Side-chain changes in an antibody Fv against a Paucilactobacillus chorismate mutase domain-containing protein

The binder covers a largely helical surface of a chorismate mutase domain-containing protein from Paucilactobacillus, where methionine, valine and isoleucine side chains lie among several glutamates. All structures and outcomes here are computed, and none is measured.

Target sequence: MDELRAQINECDDQIMQALDHRFQIVRQVSRYKRDHQMPVRQNKRMEALVARLSQQYGGQNISAEFVEQLYQVIMEHAIDLEEQTIGQED

Starting Fv: VH: QVQLRESGPGLVKPSQTLSLTCTVSGDSITRELQNWNWIRQRPGRGLEWIGYILYNGYAFYNPSLRSRIAISLETAKNQLSLRLSSVSAADTAIYYCARTLEIIGIGESVTYIDFWGQGTLVTVSS VL: DIQMTQSPSSLSASVGDRVTITCRASHNILSYLNWYQQKPGKAPKLLIYAASRLQSGVPSRFSGSGSRTDFTLTISSLQPEDFAAYYCQQNLILSVTFGQGTRLEIK

Here is the predicted structure of the unmutated complex.
């Protein structure tokens, strides 16, 4: 039991590290696109991404619904970070 | 000009599957920068989004209905379909199909529903 | 899920009145908010998109404002043909949510 809990803790650390890194990259890309007036196509990228991940990882442990819910939360957090970043920019 | 028309049975018995088709004319359902919605309106109630489907056939669904919905494309006929399983009286509504258009802007993209079908009433009754 | 709350649920007003309808999102939706008008027995019709942009062919007495979570639809001088239901709609990626609607009746 304790060994399995330690393995879960390691997975949790990896998840949070990947999310943090992802948000850092998204903020950099968003700032670059805004500074260079590049178009944003979030609908196609996010929808295509969710479809790919559902196909690749879908199965007993991960459902398409789970992937969709997870990426909705990620997007909502990214919006909050963008608003925070704009408020500090000058 | 894009036109959408819903068709299907107006009466469905409880526990059966509701099946509707939306025929699109004046544009291709596989064109980019758009998606295709099913939306319903119960008598005396507001609009409820059921789901939308992309040109590549992947669909996104209202979580409260997800377990009972299937939306699909029939690209050869330029149609989309809705199947709603295990219906009850609560599923009595006017059902609309609708197009969401995406317009690419600087720093953001904008989406809105620009065309609606006329709607078709489906009654669930014993 | 992102919930949309409209206020008021119904409203009576006279021709010429200034009418204000509000919509509040449970989450920051930036300016991804649309307004629709629905007359009895008809499909809805787009009025305003991106919170404040007027759709082609919509009278200039209609206007929209707001961002993030709080949004407003205004009719500056109510006309008899404006008797209808009004819906806000968030359109962030992956989901769509309508407000519960506001029924506007002419007194």
């Amino acid at each position: 039991m304790d060994e399995l809990r330690a393995q879960i803790n390691e997975c949790d650390d990896q998840i949070m590290q990947a999310l943090d890194h992802r948000f850092q990259i998204v903020r950099q890309v968003s700032r670059y696109k805004r500074d260079h007036q590049m178009p944003v196509r979030q609908n196609k990228r996010m929808e295509a991404l969710v479809a790919r991940l559902s196909q690749q990882y879908g199965g007993q442990n991960i459902s398409a619904e789970f992937v969709e819910q997870l990426y909705q939360v990620i997007m909502e957090h990214a919006i909050d970070l963008e608003e925070q970043t704009i408020g500090q920019e000058d | 000009q894009v036109q959408l028309r819903e068709s299907g049975p107006g009466l469905v018995k409880p526990s059966q599957t509701l099946s509707l088709t939306c025929t699109v004319s004046g544009d291709s359902i596989t064109r980019e920068l758009q998606n295709w919605n099913w939306i319903r309106q119960r008598p005396g109630r507001g609009l409820e989004w059921i789901g939308y489907i992309l040109y590549n056939g992947y669909a996104f669904y209202n979580p409260s209905l997800r377990s009972r919905i299937a939306i699909s494309l029939e690209t050869a006929k330029n149609q989309l379909s809705l199947r709603l399983s295990s219906v009850s009286a609560a599923d009595t509504a006017i059902y609309y199909c609708a197009r969401t258009l995406e317009i690419i802007g600087i720093g953001e993209s904008v989406t809105y529903i620009d065309f609606w079908g006329q709607g078709t009433l489906v009654t669930v009754s014993s | 899920d992102i919930q949309m709350t409209q206020s008021p649920s119904s409203l009576s007003a006279s021709v010429g009145d200034r009418v204000t309808i509000t919509c509040r999102a449970s989450h920051n939706i930036l300016s991804y908010l649309n307004w629709y008008q629905q007359k009895p027995g008809k499909a809805p019709k787009l009025l305003i998109y991106a919170a404040s942009r007027l759709q082609s062919g919509v009278p200039s007495r209609f206007s929209g404002s707001g961002s993030r979570t709080d949004f407003t639809l205004t009719i500056s001088s109510l006309q008899p043909e404006d008797f209808a239901a009004y819906y806000c709609q968030q359109n962030l990626i992956l989901s769509v949510t309508f407000g519960q609607g506001t029924r506007l009746e002419i007194k």

Binder residues are labelled HC (heavy chain) or LC (light chain), and unlabelled residues belong to the target. Numbering is sequential along each chain.

(1) When introduced into the starting binder, aspartate in place of HC Tyr55 is predicted to have essentially no effect on binding. The tyrosine, in CDR-H2, only grazes target Lys44, and the aspartate makes no lasting contact despite its complementary charge. The position appears to contribute little, and the change is not kept.

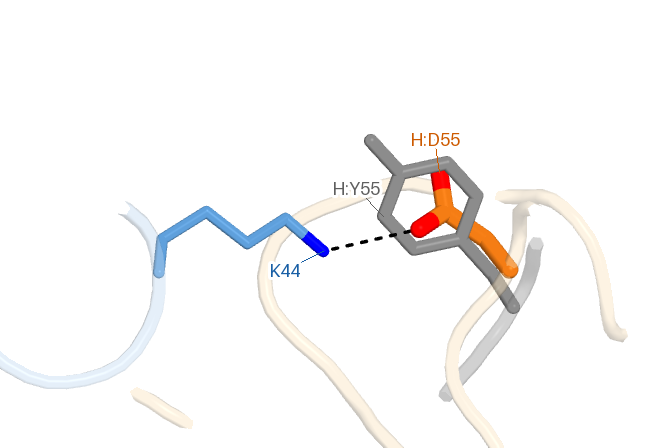
Aspartate in place of HC Tyr55 near target Lys44, with the old side chain gray, the new one orange and the target blue. Dashes in these pictures mark polar contacts in a single prediction; the text counts only contacts that most of the models share.

(2) From what the model says, asparagine in place of LC Leu94 likely diminishes binding. This CDR-L3 leucine rests against target Met46, Glu47 and Val50, whereas the asparagine design cannot be placed reliably. A polar amide probably suits this largely nonpolar patch poorly. The leucine stays.

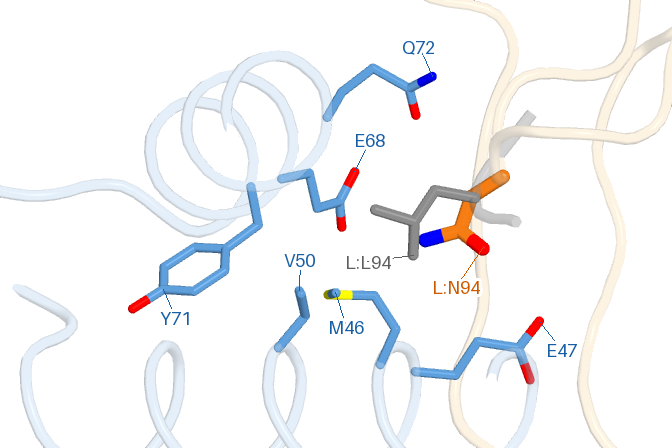
Asparagine in place of LC Leu94, overlaid on the earlier pose beside target Met46, Glu47 and Val50.

(3) Computed against the best design so far, arginine in place of LC Leu94 is negative for binding. Again no dependable pose emerges. Although target glutamates lie nearby, a long, charged side chain seems a poor substitute for leucine against Met46 and Val50. The starting design stands.

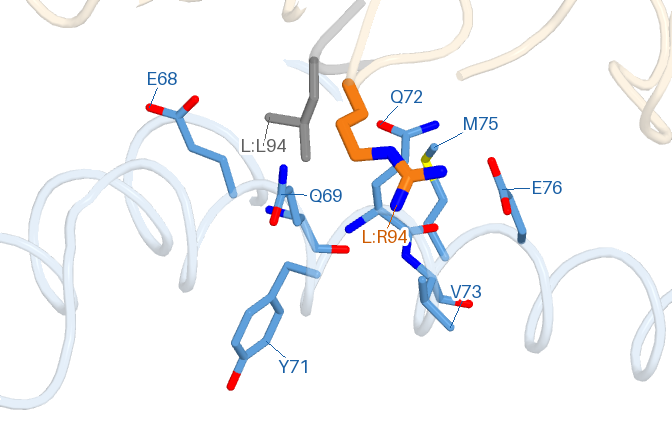
Arginine in place of LC Leu94, overlaid on the earlier pose near target Glu68, Tyr71 and Gln72.

(4) With phenylalanine in place of LC Leu92, the binder is expected to bind more tightly. This CDR-L3 position keeps its contact with target Ile79 and now also meets Arg41, through packing and a hydrogen bond from the binder's backbone. Arg41 additionally engages HC Thr111 and LC Tyr32, and HC Ser109 reaches Pro39, while LC Arg68 stops packing against Glu83. The larger ring may help seat both chains against the target loop. The change is carried forward.

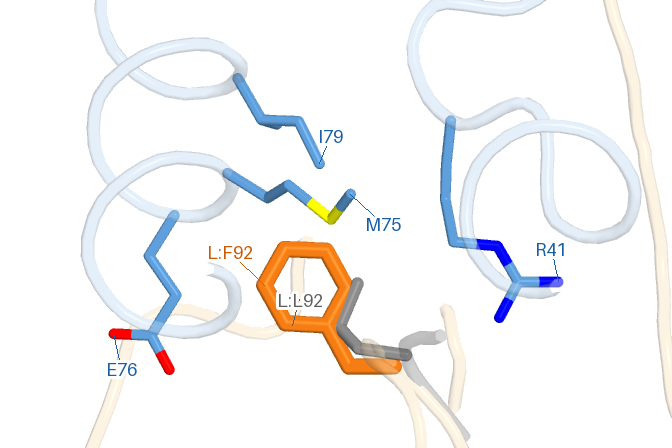
Phenylalanine in place of LC Leu92, with target Arg41, Met75, Glu76 and Ile79.

(5) If we introduce arginine in place of HC Ile106, the prediction is steady binding. The isoleucine, in CDR-H3, lies against target Gln37, which the arginine only brushes. That packing appears dispensable, and design 4 remains the best so far.

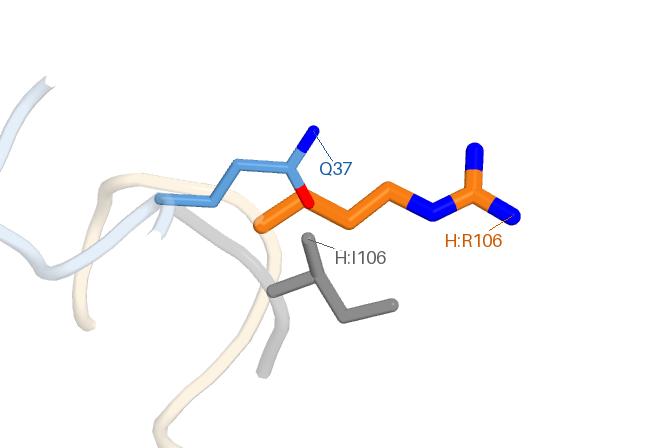
Arginine in place of HC Ile106, with target Gln37.

(6) When introduced together, leucine in place of HC Tyr58, methionine in place of HC Gly107, phenylalanine in place of LC Tyr32 and arginine in place of LC Leu94 are predicted to impair binding severely. Beforehand, HC Tyr58 hydrogen-bonds to target Ser54 and Glu68, HC Gly107 pairs backbone to backbone with Gln37, and LC Tyr32 leans on Arg41. The new design has no reliable pose and is dropped. The arginine is already unfavorable alone in design 3, but the other changes may add to the loss.

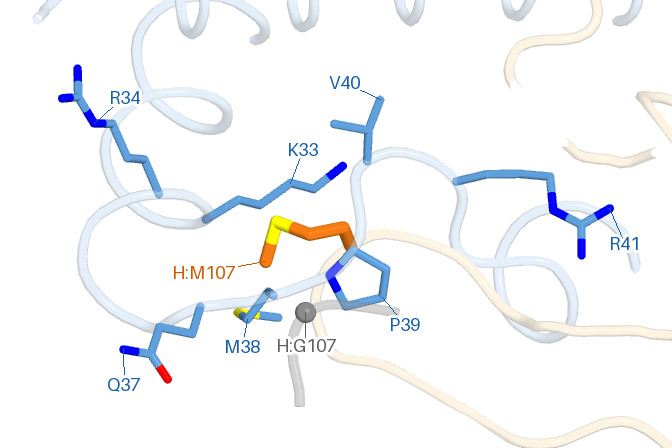
Methionine in place of HC Gly107, overlaid on the earlier pose near target Gln37, Met38 and Val40.

(7) From what the model says, arginine in place of HC Ile106, aspartate in place of HC Glu108, phenylalanine in place of LC Ile93 and valine in place of LC Leu94 together likely enhance binding. The pose shifts. LC Phe93 retains target Met46, Gln72 and Met75 and trades Glu76 and Ile79 for Glu68 and Tyr71. LC Val94 retains Glu47 and trades Met46 and Val50 for Glu68. The two new HC residues make little or no contact, and the salt bridge from HC Glu32 to Lys44 is lost. An aromatic ring filling the methionine-lined patch plausibly explains the gain, though no design isolates it. All four changes are kept.

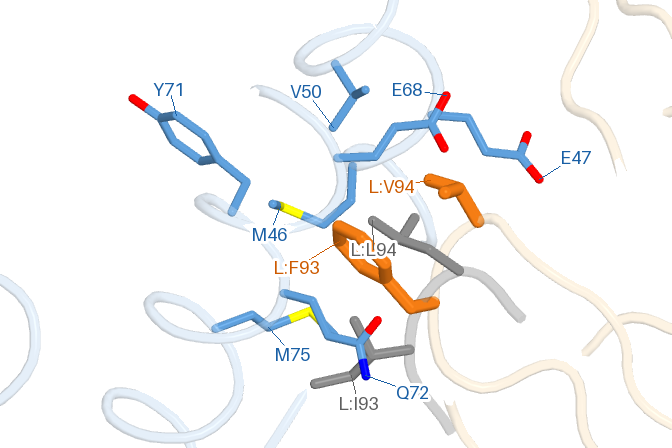
Phenylalanine in place of LC Ile93 and valine in place of LC Leu94, with target Met46, Glu47, Tyr71 and Met75.

(8) Computed against the best design so far, serine in place of HC Asn35 is flat for binding. The shorter CDR-H1 side chain gives up a marginal contact with target Glu47. Elsewhere, LC Val94 gains Val50 and HC Tyr58 loses its packing against Ser54. The change is not adopted.

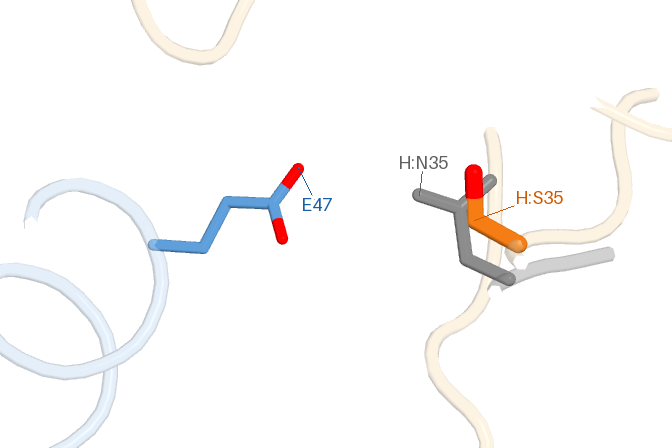
Serine in place of HC Asn35, with target Glu47.

(9) With valine in place of HC Thr111, the binder is expected to bind about as tightly. The CDR-H3 threonine scarcely reaches target Lys44, and the similarly sized valine has no stable partner, so the hydroxyl seems unimportant in this pose. Design 7 stands.

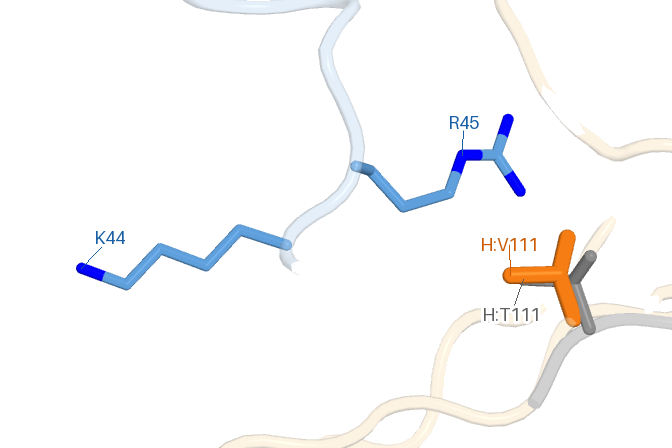
Valine in place of HC Thr111, with target Lys44 and Arg45.

(10) If we introduce lysine in place of LC Tyr32, the prediction is tighter binding. The CDR-L1 tyrosine by now only skims target Arg41, and the lysine touches Arg41 and Asn43 just as lightly. However, HC Glu102 now packs against Asn43 and hydrogen-bonds to its backbone, and HC Leu33 regains Lys44, while HC Tyr58 loses packing with Ser54. The benefit may be indirect, with a slimmer, flexible side chain letting CDR-H3 settle closer. The lysine is carried forward.

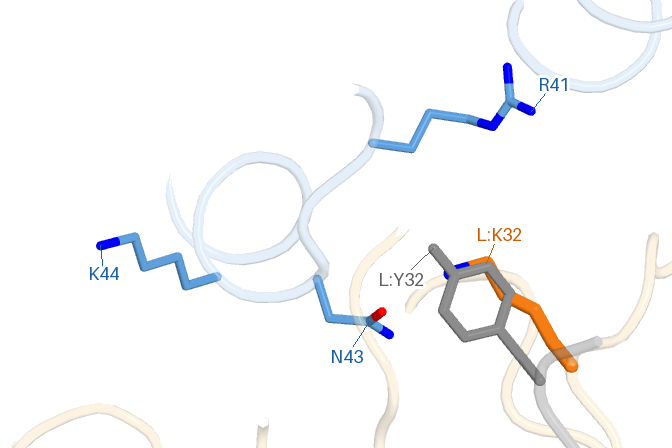
Lysine in place of LC Tyr32, with target Arg41, Asn43 and Lys44.

(11) When introduced together, glutamate in place of HC Asp108, valine in place of HC Thr111, proline in place of LC Phe92 and leucine in place of LC Val94 are predicted to impair binding greatly. Beforehand, HC Asp108 forms a salt bridge with target Arg41, and LC Phe92 covers Met75, Glu76 and Ile79. No trustworthy pose results. Proline is a reasonable suspect because it removes the ring and constrains the backbone, but its share cannot be separated. None of the changes is kept.

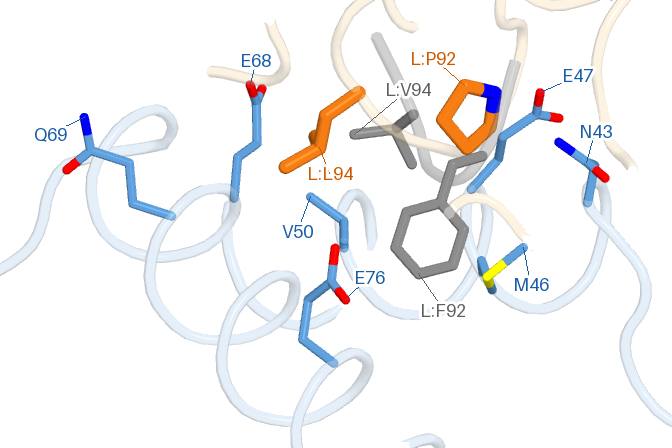
Leucine in place of LC Val94 and proline in place of LC Phe92, overlaid on the earlier pose near target Met46, Glu47 and Glu76.

(12) From what the model says, leucine in place of HC Ile104, asparagine in place of HC Ser109, isoleucine in place of LC Leu30 and threonine in place of LC Val94 likely diminish binding sharply. HC position 104 loses its packing against target Pro39, Gln42 and Lys44, and HC position 109 its hydrogen bonds to Arg41 and Asn43. HC Glu102 also loses its bonds to the target backbone. LC Ile30 holds Ile79 but releases Arg41, while LC Thr94 trades Met46 and Glu68 for Val50. These modest substitutions together appear to unseat CDR-H3, and design 10 stands.

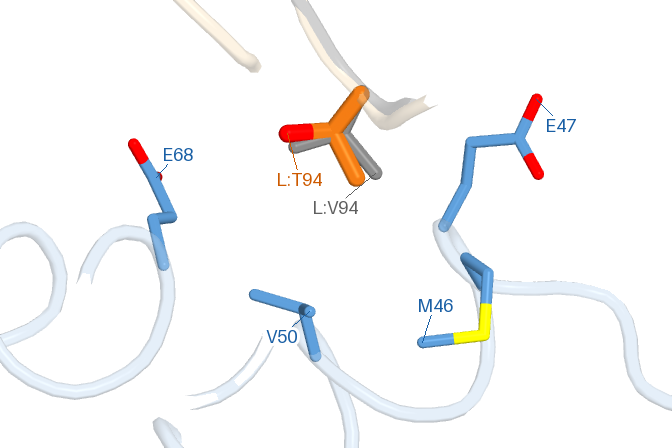
Threonine in place of LC Val94, with target Met46, Glu47, Val50 and Glu68.

(13) Computed against the best design so far, the combination of glutamate in place of HC Gln34, serine in place of HC Asn35, serine in place of HC Arg106 and valine in place of HC Thr111 is positive for binding. HC Ser106 sits against target Gln37, which the arginine hardly reaches, and HC Glu32 recovers its salt bridge with Lys44. HC Val111 preserves packing against Asn43, and HC position 34 has no stable contact before or after. Hydrogen bonds from HC Asn35 to Glu47 and from HC Ser109 to the Asn43 side chain disappear. These mixed contacts do not clearly explain the gain. All four changes are kept.

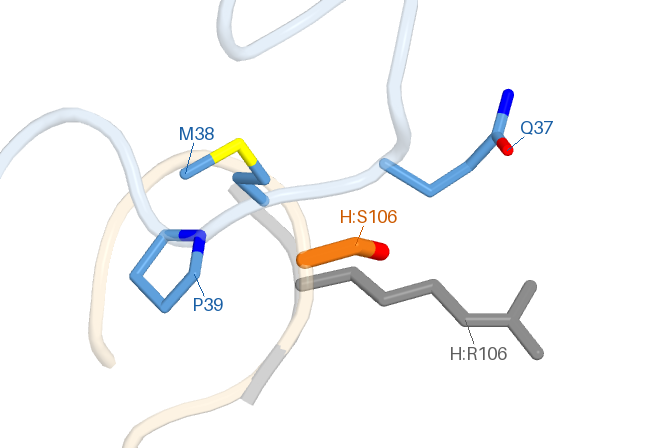
Serine in place of HC Arg106, with target Gln37, Met38 and Pro39.

(14) With aspartate in place of HC Tyr58, asparagine in place of HC Phe60, aspartate in place of HC Ile104 and tyrosine in place of HC Gly105, the binder is expected to bind far less tightly. The two CDR-H2 rings originally cover target Glu47, Val50, Ala51 and Glu68, while HC Ile104 and HC Gly105 lie by Pro39. The model cannot place the new design with confidence. Lost nonpolar packing, added negative charge near glutamates and crowding at the glycine could all contribute. The changes are discarded.

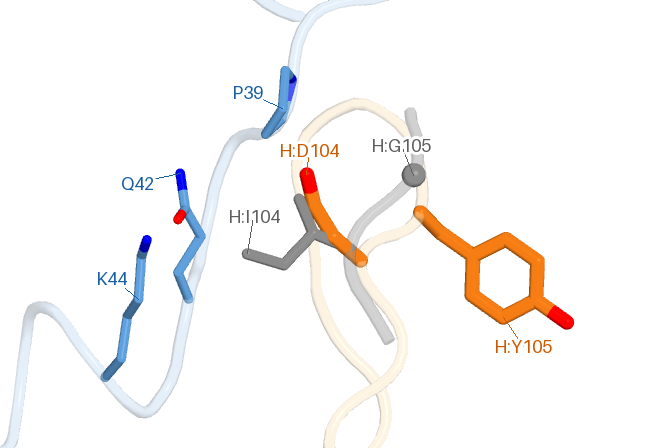
Aspartate in place of HC Ile104 and tyrosine in place of HC Gly105, overlaid on the earlier pose near target Pro39, Gln42 and Lys44.

(15) If we introduce arginine in place of HC Ser106, leucine in place of HC Gly107, glycine in place of LC Asn28 and phenylalanine in place of LC Leu30, the prediction is much looser binding. The backbone hydrogen bonds from HC Gly107 to target Met38 and Val40 vanish, as do the bond from LC Asn28 to Glu83 and the salt bridge from HC Glu32 to Lys44. HC Arg106 gains a hydrogen bond to Gln37, and LC Phe30 leaves Arg41 to spread over Glu76, Ile79, Asp80 and Glu83. The new contacts apparently fail to offset the losses, and the changes are dropped.

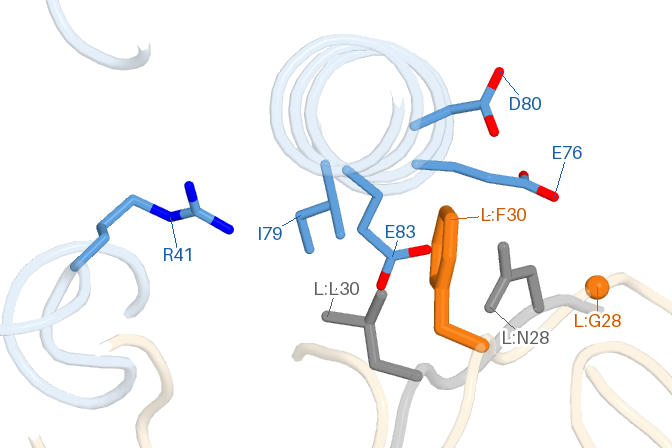
Phenylalanine in place of LC Leu30 and glycine in place of LC Asn28, with target Arg41, Glu76, Ile79 and Glu83.

Design 13 is the best overall, with a confidently modelled interface and far better predicted binding than the start. It carries HC Glu34, HC Ser35, HC Ser106, HC Asp108, HC Val111, LC Lys32, LC Phe92, LC Phe93 and LC Val94.

Final Fv: VH: QVQLRESGPGLVKPSQTLSLTCTVSGDSITRELESWNWIRQRPGRGLEWIGYILYNGYAFYNPSLRSRIAISLETAKNQLSLRLSSVSAADTAIYYCARTLEIIGSGDSVVYIDFWGQGTLVTVSS VL: DIQMTQSPSSLSASVGDRVTITCRASHNILSKLNWYQQKPGKAPKLLIYAASRLQSGVPSRFSGSGSRTDFTLTISSLQPEDFAAYYCQQNFFVSVTFGQGTRLEIK

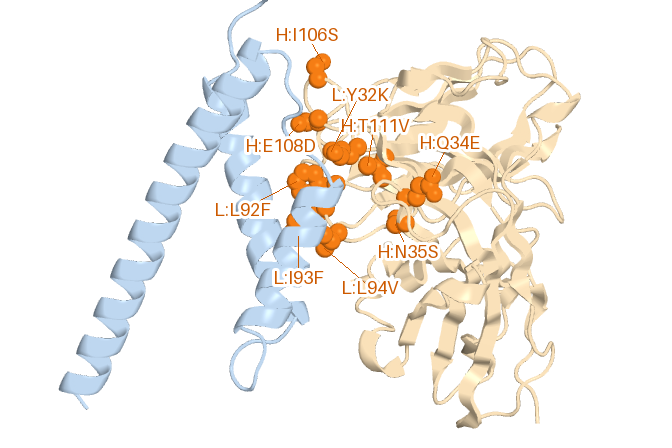
The final complex, with the target pale blue, the binder pale orange and side chains that differ from the start as orange spheres.

On the target's helices, the predictions favor nonpolar packing: phenylalanines at LC positions 92 and 93 over Met46, Tyr71, Met75 and Ile79, an aliphatic residue at LC position 94, and retained CDR-H2 aromatics around Glu47 and Val50. Along the target's Gln37 to Lys44 stretch, they favor lysine at LC position 32 and a closely fitted CDR-H3. There HC Ile104 packs, HC Asp108 pairs with Arg34 and Arg41, and HC Glu102, HC Gly107 and HC Ser109 hydrogen-bond to the target backbone. The clearest changes to avoid are asparagine or arginine at LC position 94. On evidence from combined changes only, the predictions also disfavor bulk at the CDR-H3 glycines, proline at LC position 92 and loss of the rings at HC positions 58 and 60.